The starting design is a 77-residue minibinder against a CDI immunity protein domain-containing protein from Bacillaceae. Nothing here comes from experiment: all structures and binding effects are computed predictions.

Target sequence: MQKIVELFHDIDCTLSPMISFYSALSDQKFLKVLHYFSEETGYGNEYYTCTFSGDLEPWEEGYVENGIEFLDGTGDTDKSVIVDYETFLTYLHKICHVYMEDHAHDKEKVMALLHKIKQNHSNED

Starting binder: QPKEKFIVRARPGDGIRIRVTLNPDGRLDLYDSNGKVVASVDQNDYDSPRETGKAIRAELYAAYPDSNKFRAFPTDQ

This is the structural model for those sequences.
């Protein structure tokens, strides 16, 4: 979704891998990615990945106990950020609203998936 | 049970490139850069794409014991 770069250009540059992940994501794939997120399942392609704590075993490199990793693999070395769930959900909520501005017909499906994603993390305690 | 396409990503510089092929029955065949099958994973044995991804990585760690970084995710590619 190309609007993401413009909307978040003033954001902390350490979040760049997360912003790039969503910016490179086509509108046609957005709902499928939300579905994976609602099952706490990461998504990726050759260039960008999103990894949940449950996706990896604790001994694997890049394991995150308390967060979500966004990885930008477009350079010679990987660039990544680990965001906490509060930050993840804050930006996901904003990005869902960006999607719905151009896809009002998907509003109910997006809100249902977002609710499930939020519910999954509020029940961790 | 969903029959998902998967992609595998290794650490840059490890010299490992894995191609994943989805068969009609849901079995995933993992090929090295020479076209040799290094492992197969049957999605029907697992409850979710996340568990399938873990199974893929387990096979890859068995085949490439010097690596500790693989990613395996469902994809649309």
């Amino acid at each position: 979704m190309q609007k993401i770069v413009e909307l978040f250009h003033d954001i902390d540059c350490t979040l760049s891998p997360m912003i790039s992940f969503y910016s490179a994501l086509s509108d046609q794939k957005f709902l499928k990615v939300l579905h994976y997120f609602s099952e706490e399942t990461g998504y990726g392609n050759e260039y960008y990945t999103c990894t949940f704590s449950g996706d990896l075993e604790p001994w694997e490199e890049g394991y995150v106990e308390n967060g979500i990793e966004f990885l930008d693999g477009t350079g010679d070395t990987d660039k990544s950020v680990i965001v906490d769930y509060e930050t993840f959900l804050t930006y996901l909520h904003k990005i869902c609203h960006v999607y719905m501005e151009d896809h009002a017909h998907d509003k109910e499906k997006v809100m249902a998936l977002l609710h499930k994603i939020k519910q999954n993390h509020s029940n961790e305690d | 049970q969903p029959k998902e396409k998967f992609i595998v990503r290794a650490r840059p510089g490890d010299g490992i490139r894995i191609r994943v092929t989805l068969n009609p029955d849901g079995r995933l065949d993992l090929y090295d850069s020479n076209g040799k099958v290094v492992a197969s994973v049957d999605q029907n044995d697992y409850d979710s794409p996340r568990e399938t991804g873990k199974a893929i990585r387990a096979e890859l760690y068995a085949a490439y014991p010097d690596s500790n970084k693989f990613r395996a995710f469902p994809t649309d590619q």

The binder's first helix presents R50, K54, R57 and Y61 to an acidic surface that includes target D55 and E60. Its fifth strand pairs R71 with target E69 and lays F73 across target G42, Y43, T49 and T51. Binder R9 and R11 form salt bridges with target D78 and E61, respectively. Each mutant is built on and compared with the baseline, the best design up to that point.

## Mutant 1: R57K

Binder R57, in the first helix, hydrogen-bonds to the backbone of target D55 and forms a salt bridge with E60. With lysine, predicted affinity rises, and R57K joins the baseline. K57 keeps both interactions and also rests against target E60, so the shorter cation may fit better. Shifts elsewhere could contribute: binder R11 gains a bridge to target E69, and binder K69 moves its bridge from target D78 to E61.

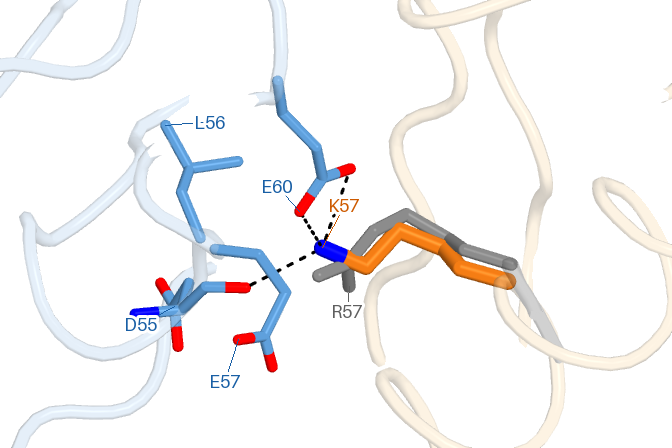
R57K, with the old side chain in gray, the new one in orange, and target D55, L56, E57 and E60 in blue. Dashes in these pictures mark polar contacts in a single prediction; the discussion ignores those that don't recur across predictions.

## Mutant 2: R71V

From the fifth strand, binder R71 lies against target L56, hydrogen-bonds to the E61 backbone and pairs with E69. Predicted affinity falls sharply with valine, and the baseline stands. V71 only grazes target L56, apparently lacking the reach and charge to replace arginine.

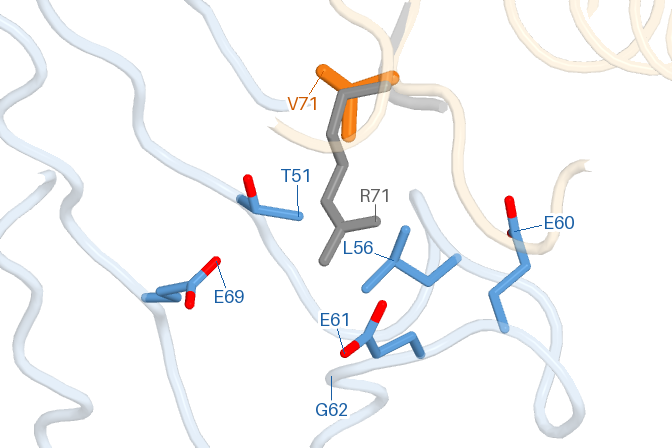
R71V near target L56, E61 and E69.

## Mutant 3: Y61R+R71T

Binder Y61, in the helix, leans on target W59 and hydrogen-bonds to E60, while binder R71 links target L56, E61 and E69. The mutant greatly underperforms in silico and is dropped. R61 retains the tyrosine's neighbors and forms a salt bridge with target E60, but T71 merely brushes target T49. Losing R71 is the likelier cause, given the valine result, although Y61R is not tested alone.

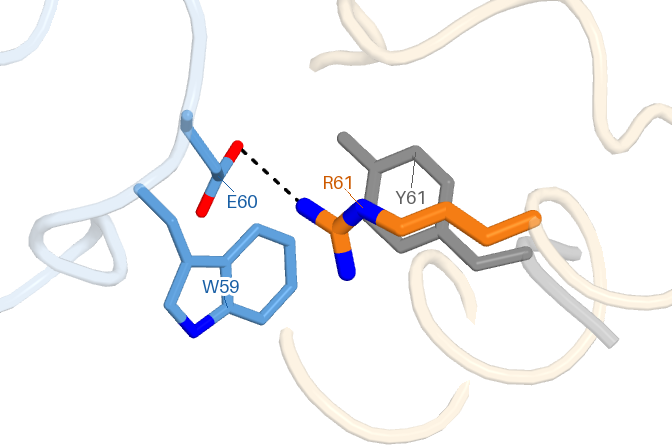
Y61R beside target W59 and E60.

## Mutant 4: R50K

Binder R50, also in the helix, hydrogen-bonds to the backbone of target E40, touches T41 and G54, and pairs with D55. Predicted affinity is essentially unchanged, so arginine stays. K50 reproduces these contacts, suggesting that either long cation serves here.

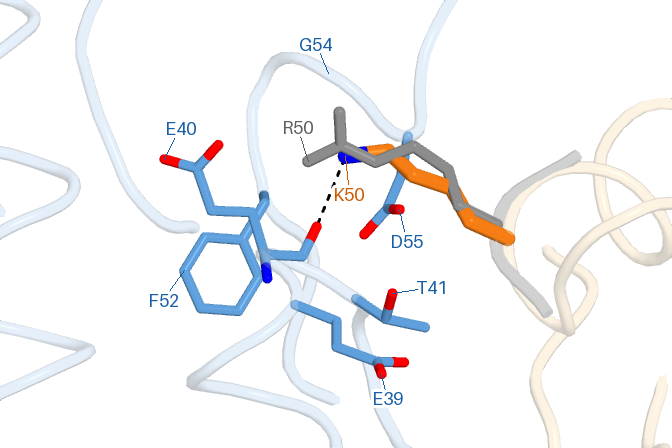
R50K among target E40, T41, G54 and D55.

## Mutant 5: N68H+T75F

Both binder positions lie in loops. N68 touches target W59 and E61, bonding backbone to backbone with the latter, and T75 hydrogen-bonds to the backbone of target G44. Predicted affinity is lower, and neither change is kept. H68 preserves the backbone bond but loses the packing, while F75 trades its hydrogen bond for contact with target N45. Either loss could be responsible.

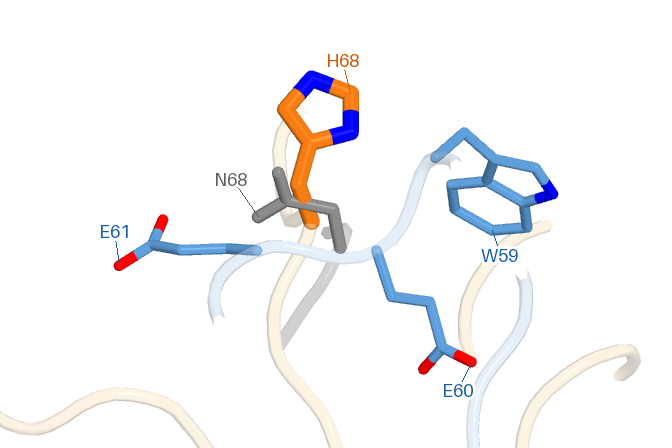
N68H next to target W59, E60 and E61.

## Mutant 6: R50E+D76S

Binder R50 engages target D55 and the E40 backbone, and binder D76, in the terminal loop, rests on target K29. This pair underperforms in silico and is set aside. E50 still touches target T41 but brings a negative charge close to D55. S76 keeps its contact and adds a hydrogen bond to target Y43. Repulsion at position 50 is a plausible cause, though the changes are not separated.

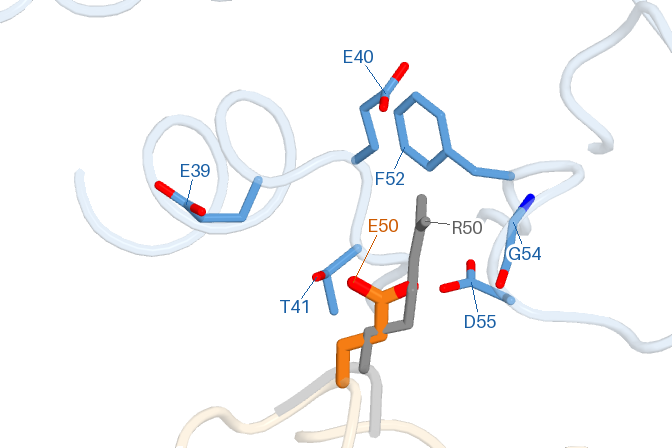
R50E with target E40, T41, G54 and D55.

## Mutant 7: S67H

Binder S67 sits in a loop, in glancing contact with target W59. The mutant performs about equally in silico, leaving the baseline as it is. H67 finds no lasting partner on the target, consistent with a position at the edge of the interface.

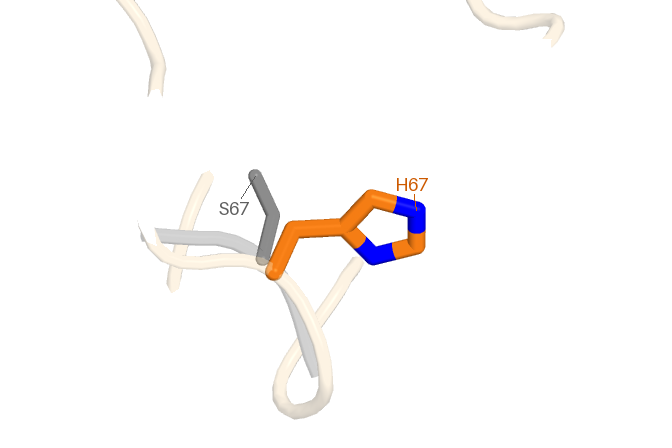
S67H, with no target residue near enough to draw.

## Mutant 8: T75I

Binder T75 hydrogen-bonds to the backbone of target G44. Isoleucine lowers predicted affinity, so threonine remains. I75 only skims target Y43 and G44. Both side chains are beta-branched, which points to the missing hydroxyl and suggests that T75F contributes to the earlier decline.

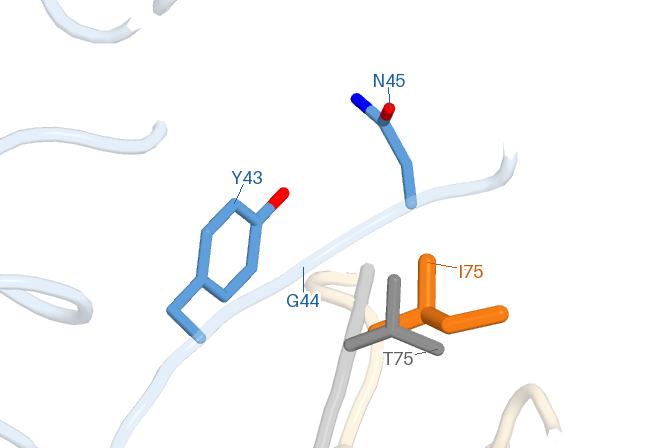
T75I alongside target Y43, G44 and N45.

## Mutant 9: R50H+N68T

Binder R50 spans target E40 and D55, while binder N68 meets target W59 and E61. Predicted affinity holds roughly level, and the pair is not adopted. H50 hydrogen-bonds to target D55 and the G54 backbone, perhaps compensating for the lost salt bridge. T68 still touches target W59 and keeps the backbone bond to E61, which needs no particular side chain.

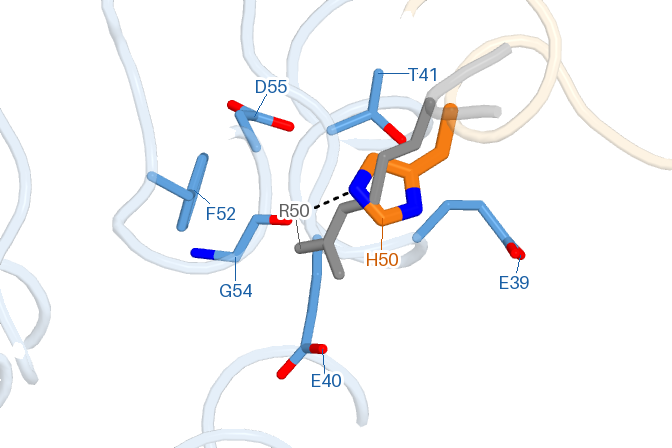
R50H facing target T41, G54 and D55.

## Mutant 10: P12D+F73M

Binder loop residue P12 touches target D78, and strand residue F73 covers target G42, Y43, G44, T49 and T51. Predicted affinity rises substantially, and both changes enter the baseline.

D12 makes a backbone hydrogen bond to target D78, despite their like charges. M73 covers the same patch as phenylalanine except for target T51, which binder R71 now contacts. Binder R11 also gains a hydrogen bond to target S80. Replacing proline supplies a backbone NH, and flexible methionine may fit the surface better, but neither change can be credited alone.

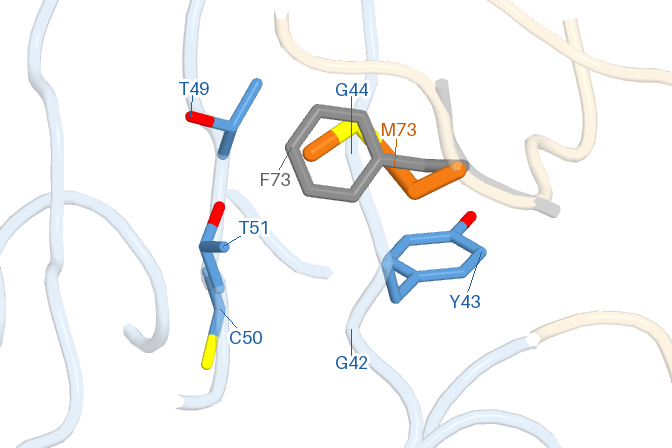
F73M against target G42, Y43, G44, T49 and T51.

## Mutant 11: D76Q

In this baseline, binder D76 forms a salt bridge with target K29 and a hydrogen bond with Y43. Glutamine leaves predicted affinity about the same and is not retained. Q76 lies against target K29, K32 and Y43, bonding to Y43 through a backbone group. The salt bridge therefore seems replaceable.

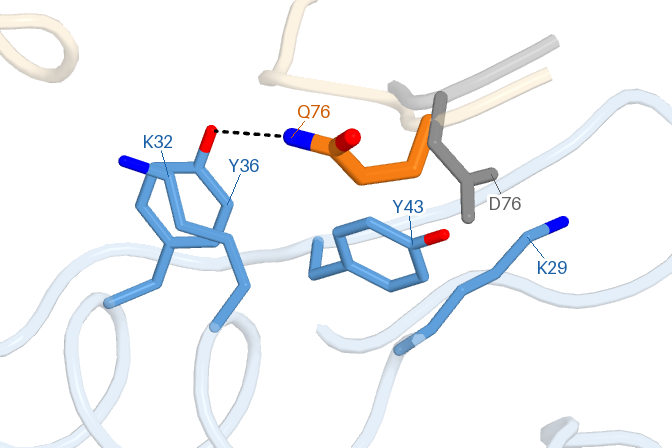
D76Q near target K29, K32 and Y43.

## Mutant 12: R11I

From its loop, binder R11 pairs with target E61 and E69, touches L71 and hydrogen-bonds to S80. The mutant roughly matches the baseline in silico, so R11 stays. I11 retains only the contact with target L71. The contacts do not explain why losing those polar interactions costs so little.

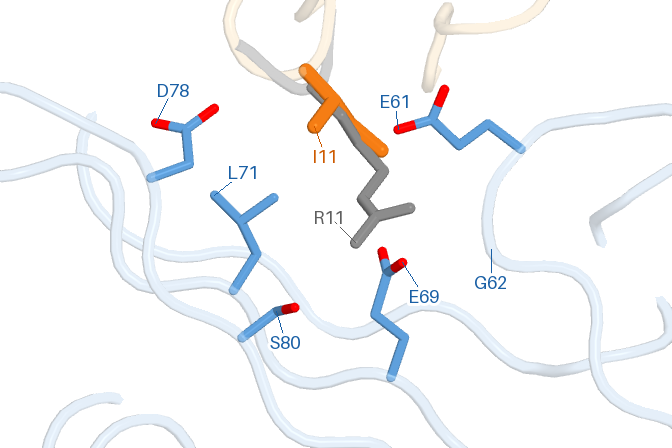
R11I amid target E61, E69, L71 and S80.

## Mutant 13: K57W+S67W

Binder K57 holds target E60 and the D55 backbone, whereas binder S67 scarcely reaches target W59. Predicted affinity is far lower, and the mutant is discarded. The binder cannot be placed reliably, so its new contacts are unknown. A bulky, neutral ring may suit the acidic site at position 57 poorly, but S67W could also be responsible.

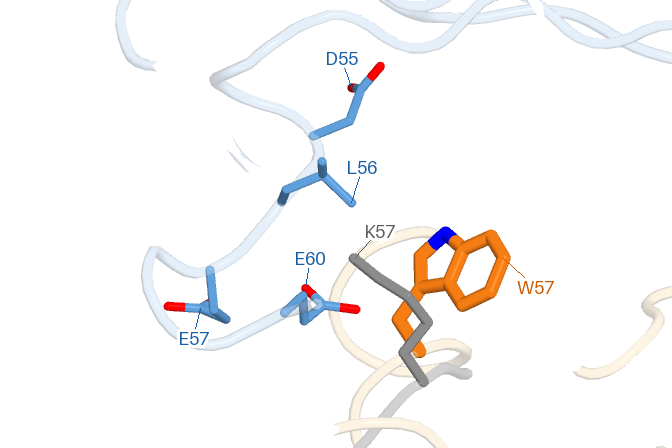
K57W superimposed on the baseline's pose, with target D55, L56, E57 and E60.

## Mutant 14: D12G

Binder D12 touches the like-charged target D78 and makes a backbone hydrogen bond to it. Predicted affinity barely moves with glycine, and aspartate remains. G12 keeps the backbone bond. Any benefit of P12D thus probably comes from removing proline rather than adding a carboxylate.

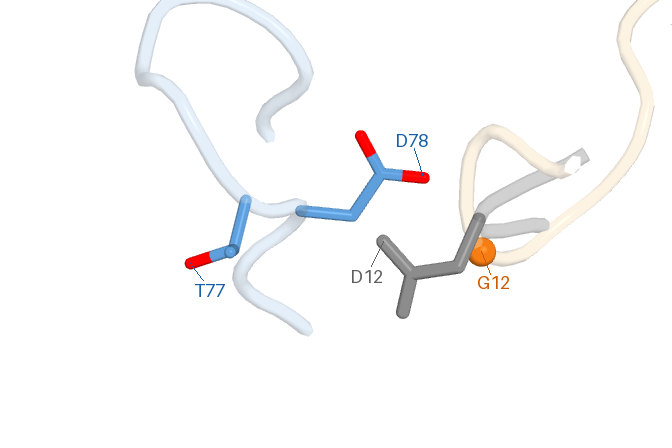
D12G beside target T77 and D78.

## Mutant 15: R71W

Binder R71 now touches target T51 and L56 while bonding to E69 and the E61 backbone. With tryptophan, predicted affinity falls steeply, and the baseline is kept. W71 rests on target T49 without those polar bonds, and binder R9 and R11 lose interactions too. Bulk appears to be no substitute for arginine's charged, hydrogen-bonding tip.

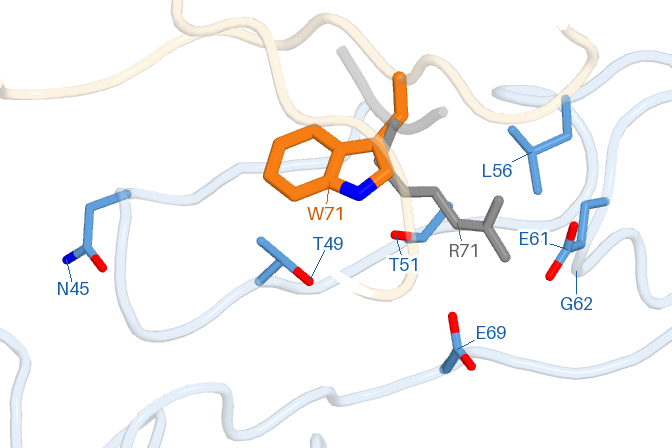
R71W among target T49, T51, L56, E61 and E69.

## Mutant 16: R50Y+M73E

Binder R50 bonds to target D55 and the E40 backbone, and binder M73 covers target G42, Y43, G44 and T49. The combination underperforms by a wide margin in silico and is not carried forward. Y50 simply leans on target D55. E73 hydrogen-bonds to target T51 but leaves G44 and T49. Removing a cation and placing an anion against an already acidic target may both be costly, in unknown proportions.

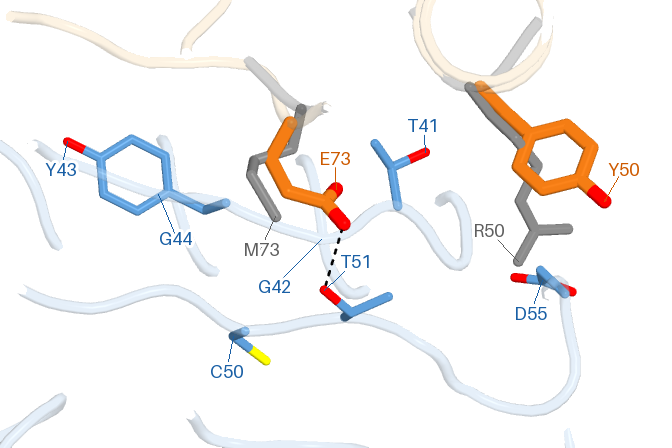
R50Y+M73E with target G42, Y43, T51 and D55.

## The final design

The best design is P12D+R57K+F73M. Its predicted affinity is much higher than that of the start, and its interface is modelled with confidence.

Final binder: QPKEKFIVRARDGDGIRIRVTLNPDGRLDLYDSNGKVVASVDQNDYDSPRETGKAIKAELYAAYPDSNKFRAMPTDQ

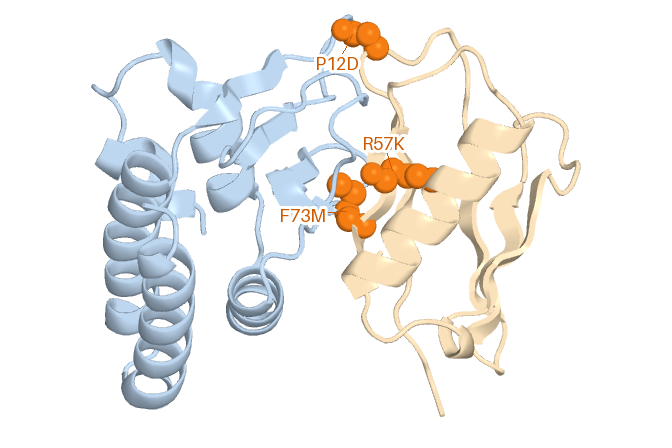
The final complex, with the target in pale blue, the binder in pale orange, and the side chains changed by P12D+R57K+F73M as orange spheres.

The predictions favor a binder that meets this target's acidic surface with well-placed cations. Binder R71 is the clearest case, reaching target E69 and the E61 backbone. Lysine is preferred to arginine at binder position 57, and position 50 accepts arginine, lysine or apparently histidine opposite target D55. The predictions also favor threonine at binder position 75 for its bond to the target backbone, and methionine at 73 together with a non-proline residue at 12.

Binder positions 11 and 76 look more tolerant, as does 67 toward histidine. The changes to avoid are replacing R71 and making position 75 hydrophobic. On the weaker evidence of paired changes, acids at 50 or 73 and large aromatic side chains at 50 or 57 are also disfavored.